Student: What surface does this nanobody cover on its target, a tRNA-binding protein from a Nitrososphaerota archaeon?

Target: MSLSFAEFAKVEMRVGKIVEIDDIPQARNPMYKLKIDLGPLGVKQCVGGVKSHYTRTQLLGRQVVVVVNLQPKSVAGVTSECMMLAAFDEKDIALLTPDREMPLGTKVA

Starting nanobody: QLQLVESGGGLVQAGGSMRLSCAASRNIADYVIGWHRQAPGKQRELVAKILLDRTYYADSVKGRFTISRDNTKNTVYLQMNSLKVEDTAVYYCAAFQRMDFVRYWGQGTQVTVSS

Predicted complex (target, then binder):
């Protein structure tokens, strides 16, 4: 099944940077509340089920690729406003990052 | 928080059939839903999963097991046919949200296949 470029172009992806990491005390599953600095687009909050795969030191300051135009969702009582991109399988999650440091808010395609 | 409750397990003779159900506490249409199983002394393994209209099966169950869902009931099913003694395990329902990478598990239901 193929996707038209017009359909793909509706997804807005940007480079962001993890600038805050908090536990979610009420969460029953290993996840973090993250603040992502998107430069000119401001800071967005998201939830990431990466707590079993990354330490705080590995996450803080990391550049990530973020979908910024999804409808917000509530996860364990926390509003999630964006989605980090990752490669994943049944055991592991690997966050996508630019292979060189980029200005925050830079478009991704 | 998403809760998953399995039911339908029990004792069945080899060659028999059984249907497991997994009831979710809210809408699961955008989740990857899977059935995993853990036999005594073994690691938990993926049996089948469904995302939208795409399904995947472990080789050991292909052609015998069918995963399906009813989004109006927030329920996922595993139809198990031609059961073998080696299918004996605790079966767990799992839901994975790709937006946030959070995985939820049910409590498990025992399936025992007797010869």
């Amino acid at each position: 099944m193929s996707l038209s470029f017009a359909e793909f172009a509706k997804v807005e992806m940007r480079v962001g940077k993890i600038v805050e990491i908090d536990d979610i005390p009420q969460a029953r599953n290993p996840m973090y509340k993250l603040k992502i600095d998107l430069g000119p687009l401001g800071v967005k909050q998201c939830v990431g089920g990466v707590k079993s795969h990354y330490t705080r030191t590995q996450l803080l300051g990391r550049q990530v690729v973020v979908v910024v135009n999804l409808q917000p969702k509530s996860v364990a009582g926390v509003t999630s406003e964006c989605m980090m991109l990752a490669a994943f399988d049944e055991k592991d999650i690997a966050l996508l990052t630019p292979d060189r440091e980029m200005p925050l808010g830079t478009k991704v395609a | 928080q998403l809760q998953l409750v399995e039911s339908g397990g029990g004792l069945v003779q080899a060659g028999g059939s059984m249907r497991l159900s997994c009831a979710a506490s809210r809408n699961i249409a955008d989740y990857v839903i899977g059935w995993h199983r853990q036999a005594p002394g073994k690691q938990r393994e993926l049996v089948a999963k469904i995302l939208l209209d795409r399904t995947y099966y472990a080789d050991s169950v292909k052609g015998r097991f069918t995963i399906s869902r009813d989004n109006t009931k927030n329920t996922v099913y595993l139809q198990m046919n031609s059961l073998k003694v080696e299918d004996t395990a605790v079966y767990y329902c799992a839901a994975f949200q790709r937006m946030d990478f959070v995985r939820y598990w049910g409590q498990g239901t025992q399936v025992t296949v007797s010869s």

Tutor: It covers a largely hydrophobic patch of strands and loops with polar and charged residues alongside, mainly using CDR3. All structures and binding effects here are computed, not measured. Numbering is sequential along each chain, without an antibody scheme. Each mutant is compared with the template, the best design so far.

Student: In CDR3, Arg103 forms a salt bridge with target Glu90 and a backbone hydrogen bond to Asn29. What does p.Arg103Tyr do?

Tutor: It underperforms in silico. Tyrosine keeps the backbone bond but cannot pair charges with Glu90, which may explain the loss.

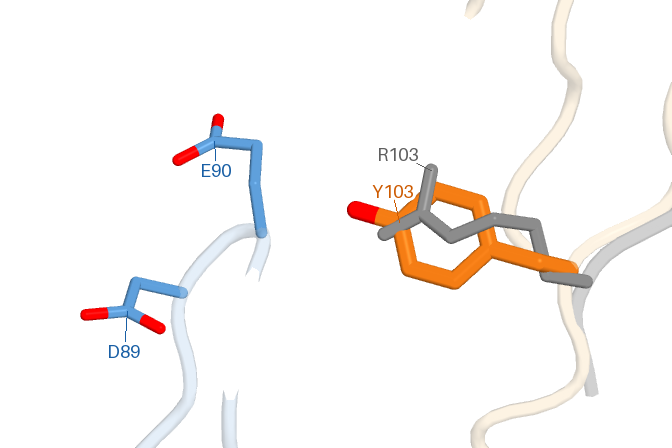
p.Arg103Tyr beside target Asp89 and Glu90, with the old side chain gray, the new orange and target residues blue. Dashes in these pictures mark polar contacts in a single prediction; the discussion ignores those that don't recur across predictions.

Student: Val102 rests against target Asn29 and Met31. What about p.Val102Phe?

Tutor: It is predicted to weaken binding, and no reliable pose emerges. The ring may be too bulky for this spot.

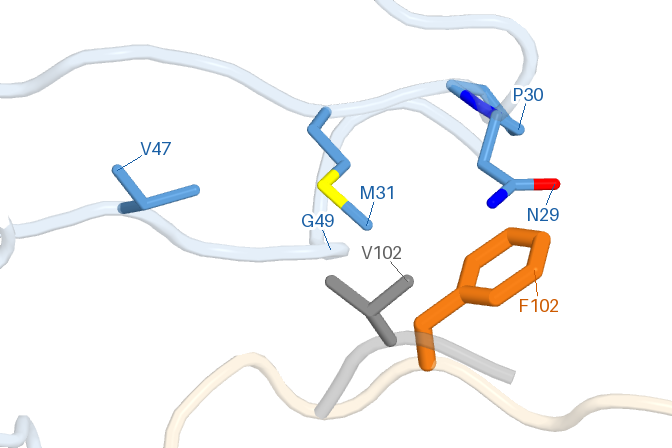
p.Val102Phe near target Asn29 and Met31.

Student: Phe96 and Arg98 both contact target Phe88. How does p.Phe96Asn with p.Arg98Phe fare?

Tutor: The pair underperforms badly in silico, leaving the nanobody's placement uncertain. Losing aromatic packing at 96 could matter, but neither substitution is isolated.

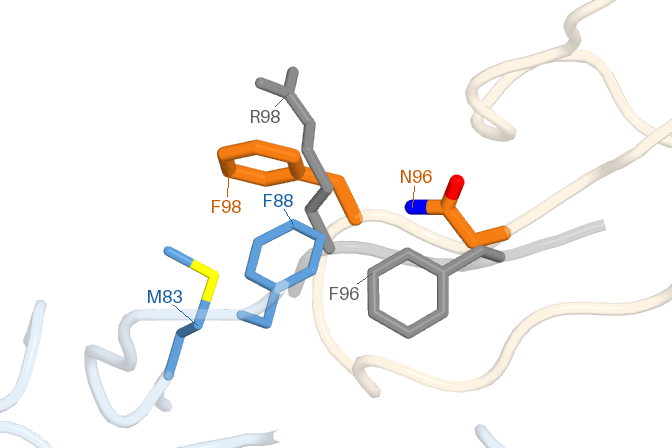
p.Phe96Asn and p.Arg98Phe near target Met83 and Phe88.

Student: Asp100 touches target Val47 and hydrogen-bonds to Gly49, backbone to backbone. Suppose p.Asp100Arg accompanies p.Phe96Met, at the Phe88 contact?

Tutor: Predicted binding is far weaker, with no dependable structure. Either the missing ring or a long cation beside hydrophobic Val47 could be responsible.

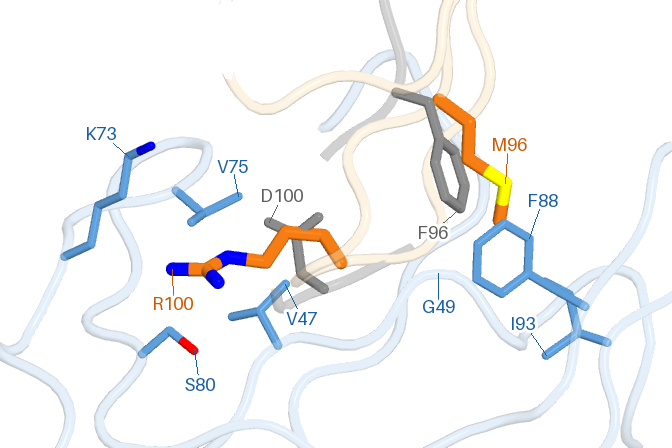
p.Phe96Met and p.Asp100Arg near target Val47, Lys73 and Phe88.

Student: What about p.Asp100Val at that Val47 contact, plus p.Tyr104Glu, where tyrosine lies against target Asn29?

Tutor: Predicted binding is about unchanged, so the template stays. Val100 keeps the aspartate's contacts and adds target Val75, while Glu104 only grazes Asn29 and binder Gln1 loses some contacts. A gain and a loss may cancel.

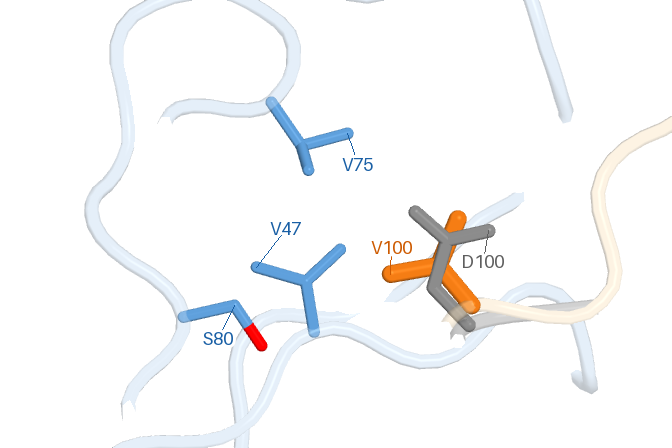
p.Asp100Val near target Val47, Val75 and Ser80.

Student: Phe101 sits among target Gly49, Met84, Ala86 and Ile93. What happens with p.Phe101Gln?

Tutor: It roughly ties in silico and is not kept. Glutamine still touches Gly49 and Ile93, and its hydrogen bond to the Met84 backbone may offset lost packing. Binder Arg103 trades its salt bridge for a bond to the backbone of target Asp89.

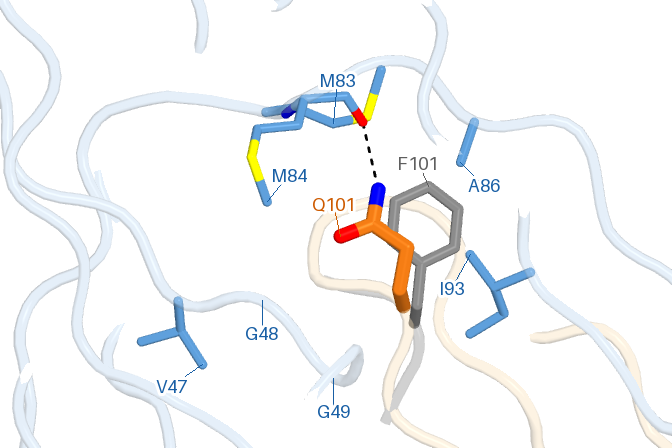
p.Phe101Gln near target Gly49, Met84 and Ile93.

Student: And replacing the same ring through p.Phe101Leu?

Tutor: That mutant outperforms in silico and becomes the template. Leucine contacts target Gly49, Ala86 and Ile93. Binder Phe96 now reaches Ile93 too, while binder His36 meets Glu90 and Arg103 bonds to the Asp89 backbone. A smaller hydrophobic residue may let its neighbors settle closer.

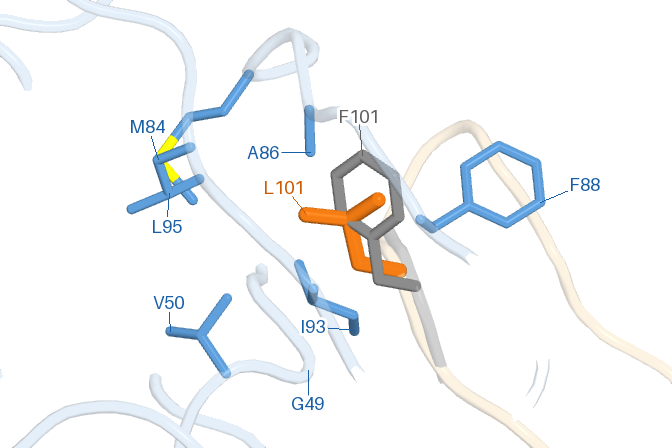
p.Phe101Leu near target Gly49, Ala86 and Ile93.

Student: Phe96 now touches target Phe88 and Ile93, and Val102 still meets target Asn29 and Met31. What of p.Phe96Arg with p.Val102Asn?

Tutor: Together they are predicted to weaken binding greatly, and the pose is unresolved. Both put polar groups at packing positions, a plausible cost that I cannot divide between them.

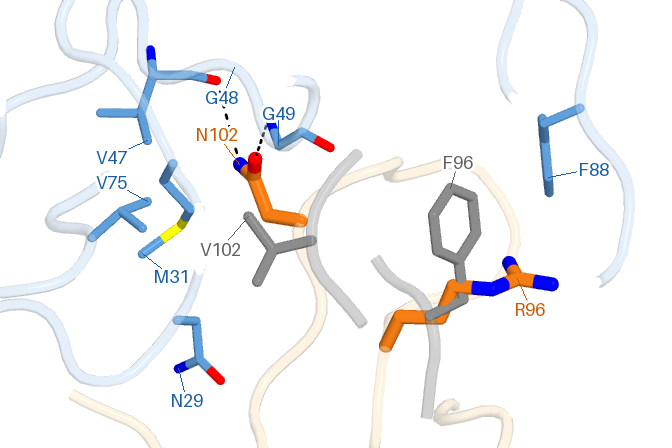
p.Phe96Arg and p.Val102Asn near target Asn29, Met31 and Phe88.

Student: With Leu101 against target Gly49, Ala86 and Ile93, how does p.Leu101Lys do?

Tutor: It underperforms severely in silico. No trustworthy contacts emerge, but burying a charge in this nonpolar site is probably costly.

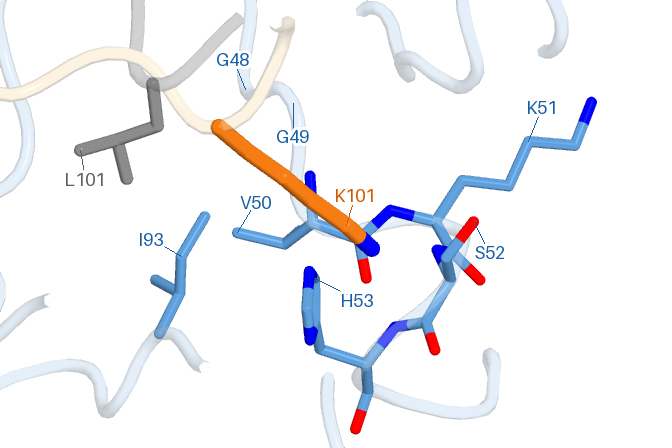
p.Leu101Lys laid onto the template's pose, near target Gly49, Val50 and Ile93.

Student: And p.Leu101Ser, at the same site?

Tutor: Predicted binding again falls sharply, without a reliable pose. Since glutamine is tolerated in the starting design, serine's shortness may matter more than its polarity.

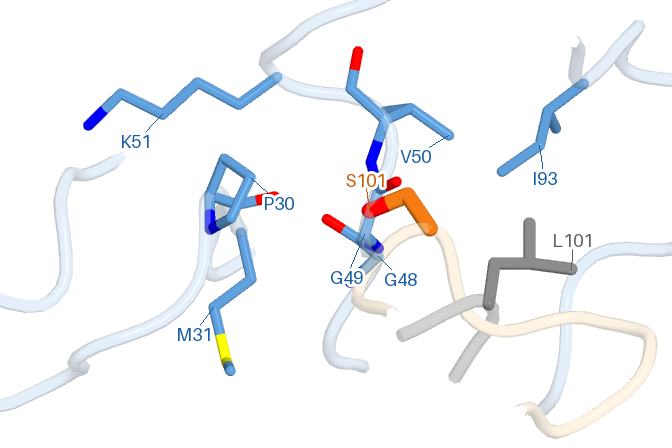
p.Leu101Ser laid onto the template's pose, near target Gly49 and Ile93.

Student: Gln97 only brushes target Lys73. What does p.Gln97Glu change?

Tutor: Predicted binding hardly moves, and the template stands. Glu97 and Asp100 both form salt bridges with Lys73, while Leu101 loses target Gly49. The charge pairs may only repay the cost of displacing water.

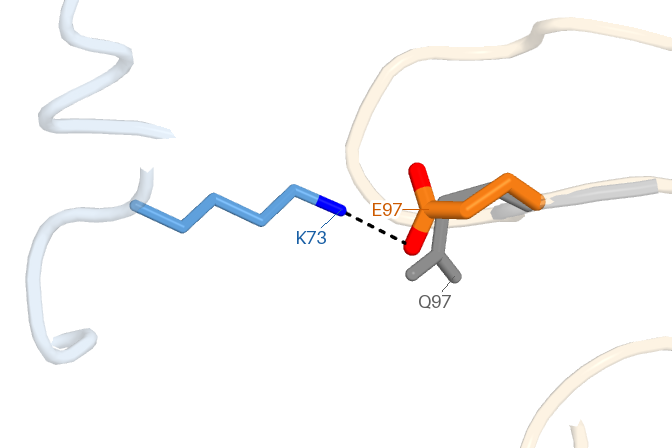
p.Gln97Glu beside target Lys73.

Student: What about p.Phe96Tyr, on the ring touching target Phe88 and Ile93?

Tutor: It underperforms by a wide margin in silico and cannot be placed with confidence. Only a hydroxyl is added, suggesting that the site lacks room or a bonding partner for it.

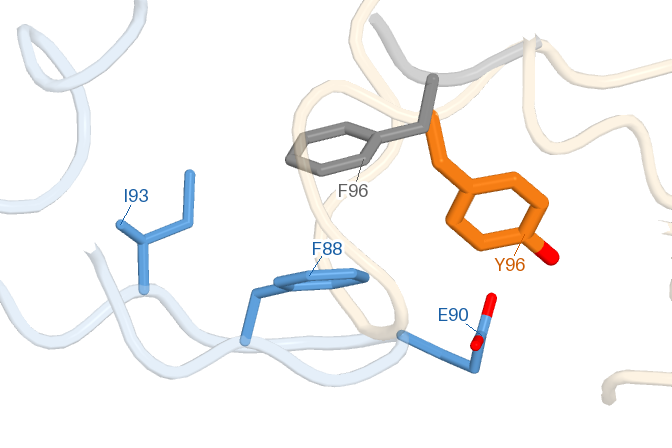
p.Phe96Tyr laid onto the template's pose, near target Phe88, Glu90 and Ile93.

Student: Met99 spans target Leu70, Lys73 and Met83. How does p.Met99Val compare?

Tutor: Weaker binding is predicted. Valine retains only Met83, apparently too short to reach the others, and binder His36 loses target Glu90.

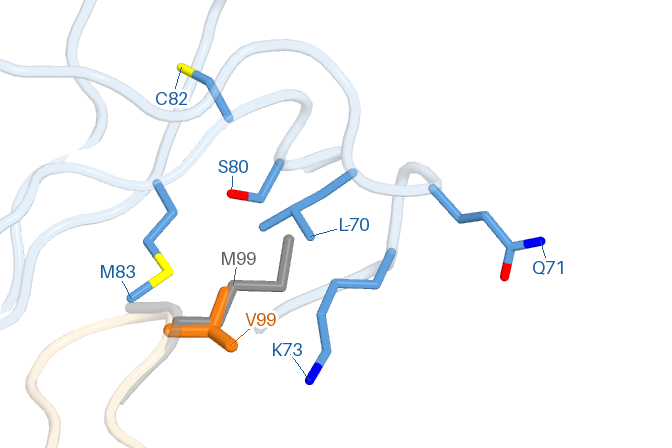
p.Met99Val near target Leu70, Lys73 and Met83.

Student: In this template, Asp100 touches target Val47 and Val75 and bonds to the Gly49 backbone. What about p.Asp100Ile?

Tutor: It is predicted to strengthen binding and is carried forward. Isoleucine keeps the same partners, and a hydrocarbon probably suits two valines better than a carboxylate does. The gain comes despite Leu101 losing target Gly49 and Arg103 losing its bond to target Asn29.

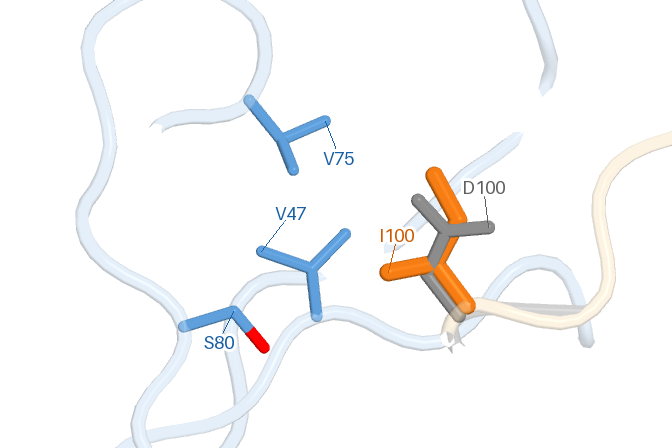
p.Asp100Ile near target Val47, Val75 and Ser80.

Student: Leu101 now rests on target Ala86 and Ile93. What if p.Leu101Phe restores the ring?

Tutor: The mutant underperforms in silico, so leucine stays. Phenylalanine adds target Gly49 and Met84, but binder Phe96 loses Ile93 and Met99 loses Leu70. The ring seems to gain contacts at its neighbors' expense.

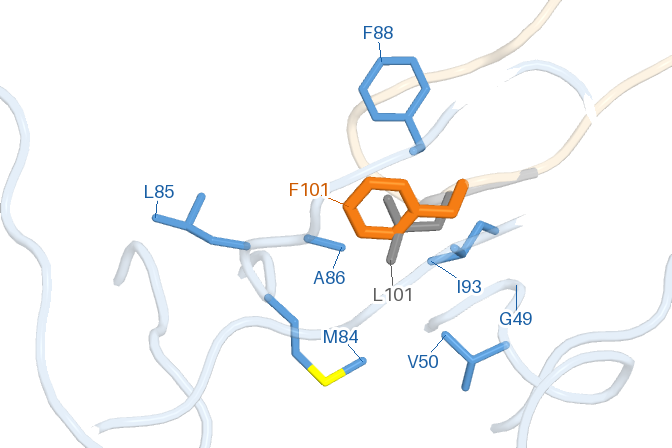
p.Leu101Phe near target Met84, Ala86 and Ile93.

Student: Ile33 in CDR1 makes no consistent target contact, and Gln97 grazes target Lys73. How does p.Ile33Val with p.Gln97Asp fare?

Tutor: This pair outperforms in silico, and both enter the template. Asp97 forms a salt bridge with Lys73, while Val33 still has no steady partner. Glutamate makes that bridge without benefit, so contacts alone do not explain the gain. Aspartate's shorter reach or an indirect effect of Val33 could contribute.

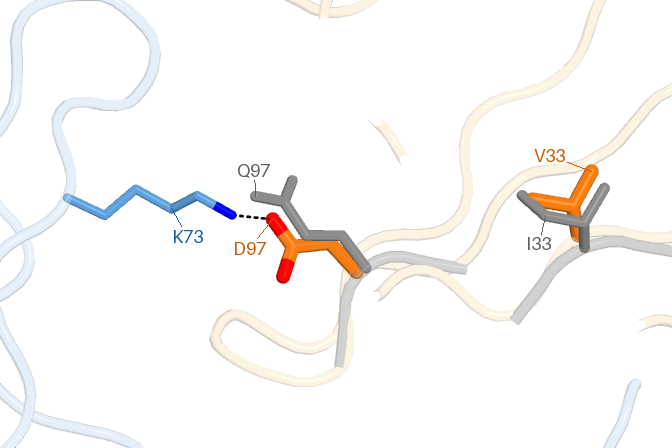
p.Ile33Val and p.Gln97Asp, with target Lys73.

Student: Which design is best overall?

Tutor: The one carrying p.Ile33Val, p.Gln97Asp, p.Asp100Ile and p.Phe101Leu. It far outperforms the start in silico and has a confidently predicted interface.

Its sequence: QLQLVESGGGLVQAGGSMRLSCAASRNIADYVVGWHRQAPGKQRELVAKILLDRTYYADSVKGRFTISRDNTKNTVYLQMNSLKVEDTAVYYCAAFDRMILVRYWGQGTQVTVSS

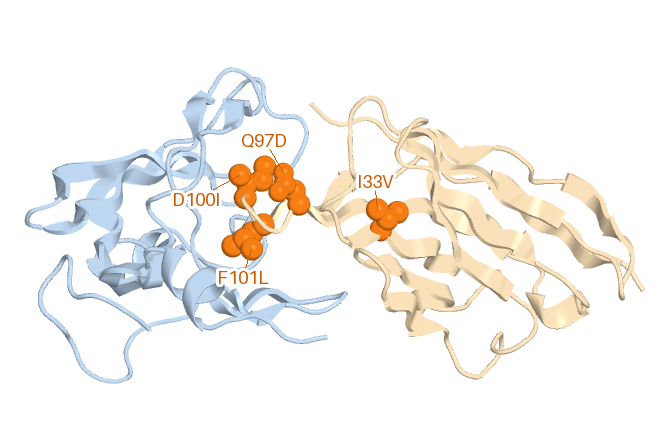
The final complex, target pale blue and binder pale orange, with side chains that differ from the start as orange spheres.

Student: What does this target want from a binder?

Tutor: The predictions favor a CDR3 with closely fitted hydrophobic side chains. Binder Phe96 lies on target Phe88 and Ile93, and the long Met99 reaches Leu70, Lys73 and Met83. Binder Ile100 covers Val47 and Val75 while bonding to the Gly49 backbone, Leu101 fits against Ala86 and Ile93, and the compact Val102 meets Asn29 and Met31.

Around this core, they favor Arg103 near target Asp89 and Glu90, and Asp97 facing target Lys73, though its benefit appears only alongside Val33. Binder Lys49 retains its salt bridge with Glu90.

They disfavor replacing Phe96, even with tyrosine, shortening Met99, placing lysine or serine at 101, and putting aromatic rings at 101, 102 or 103.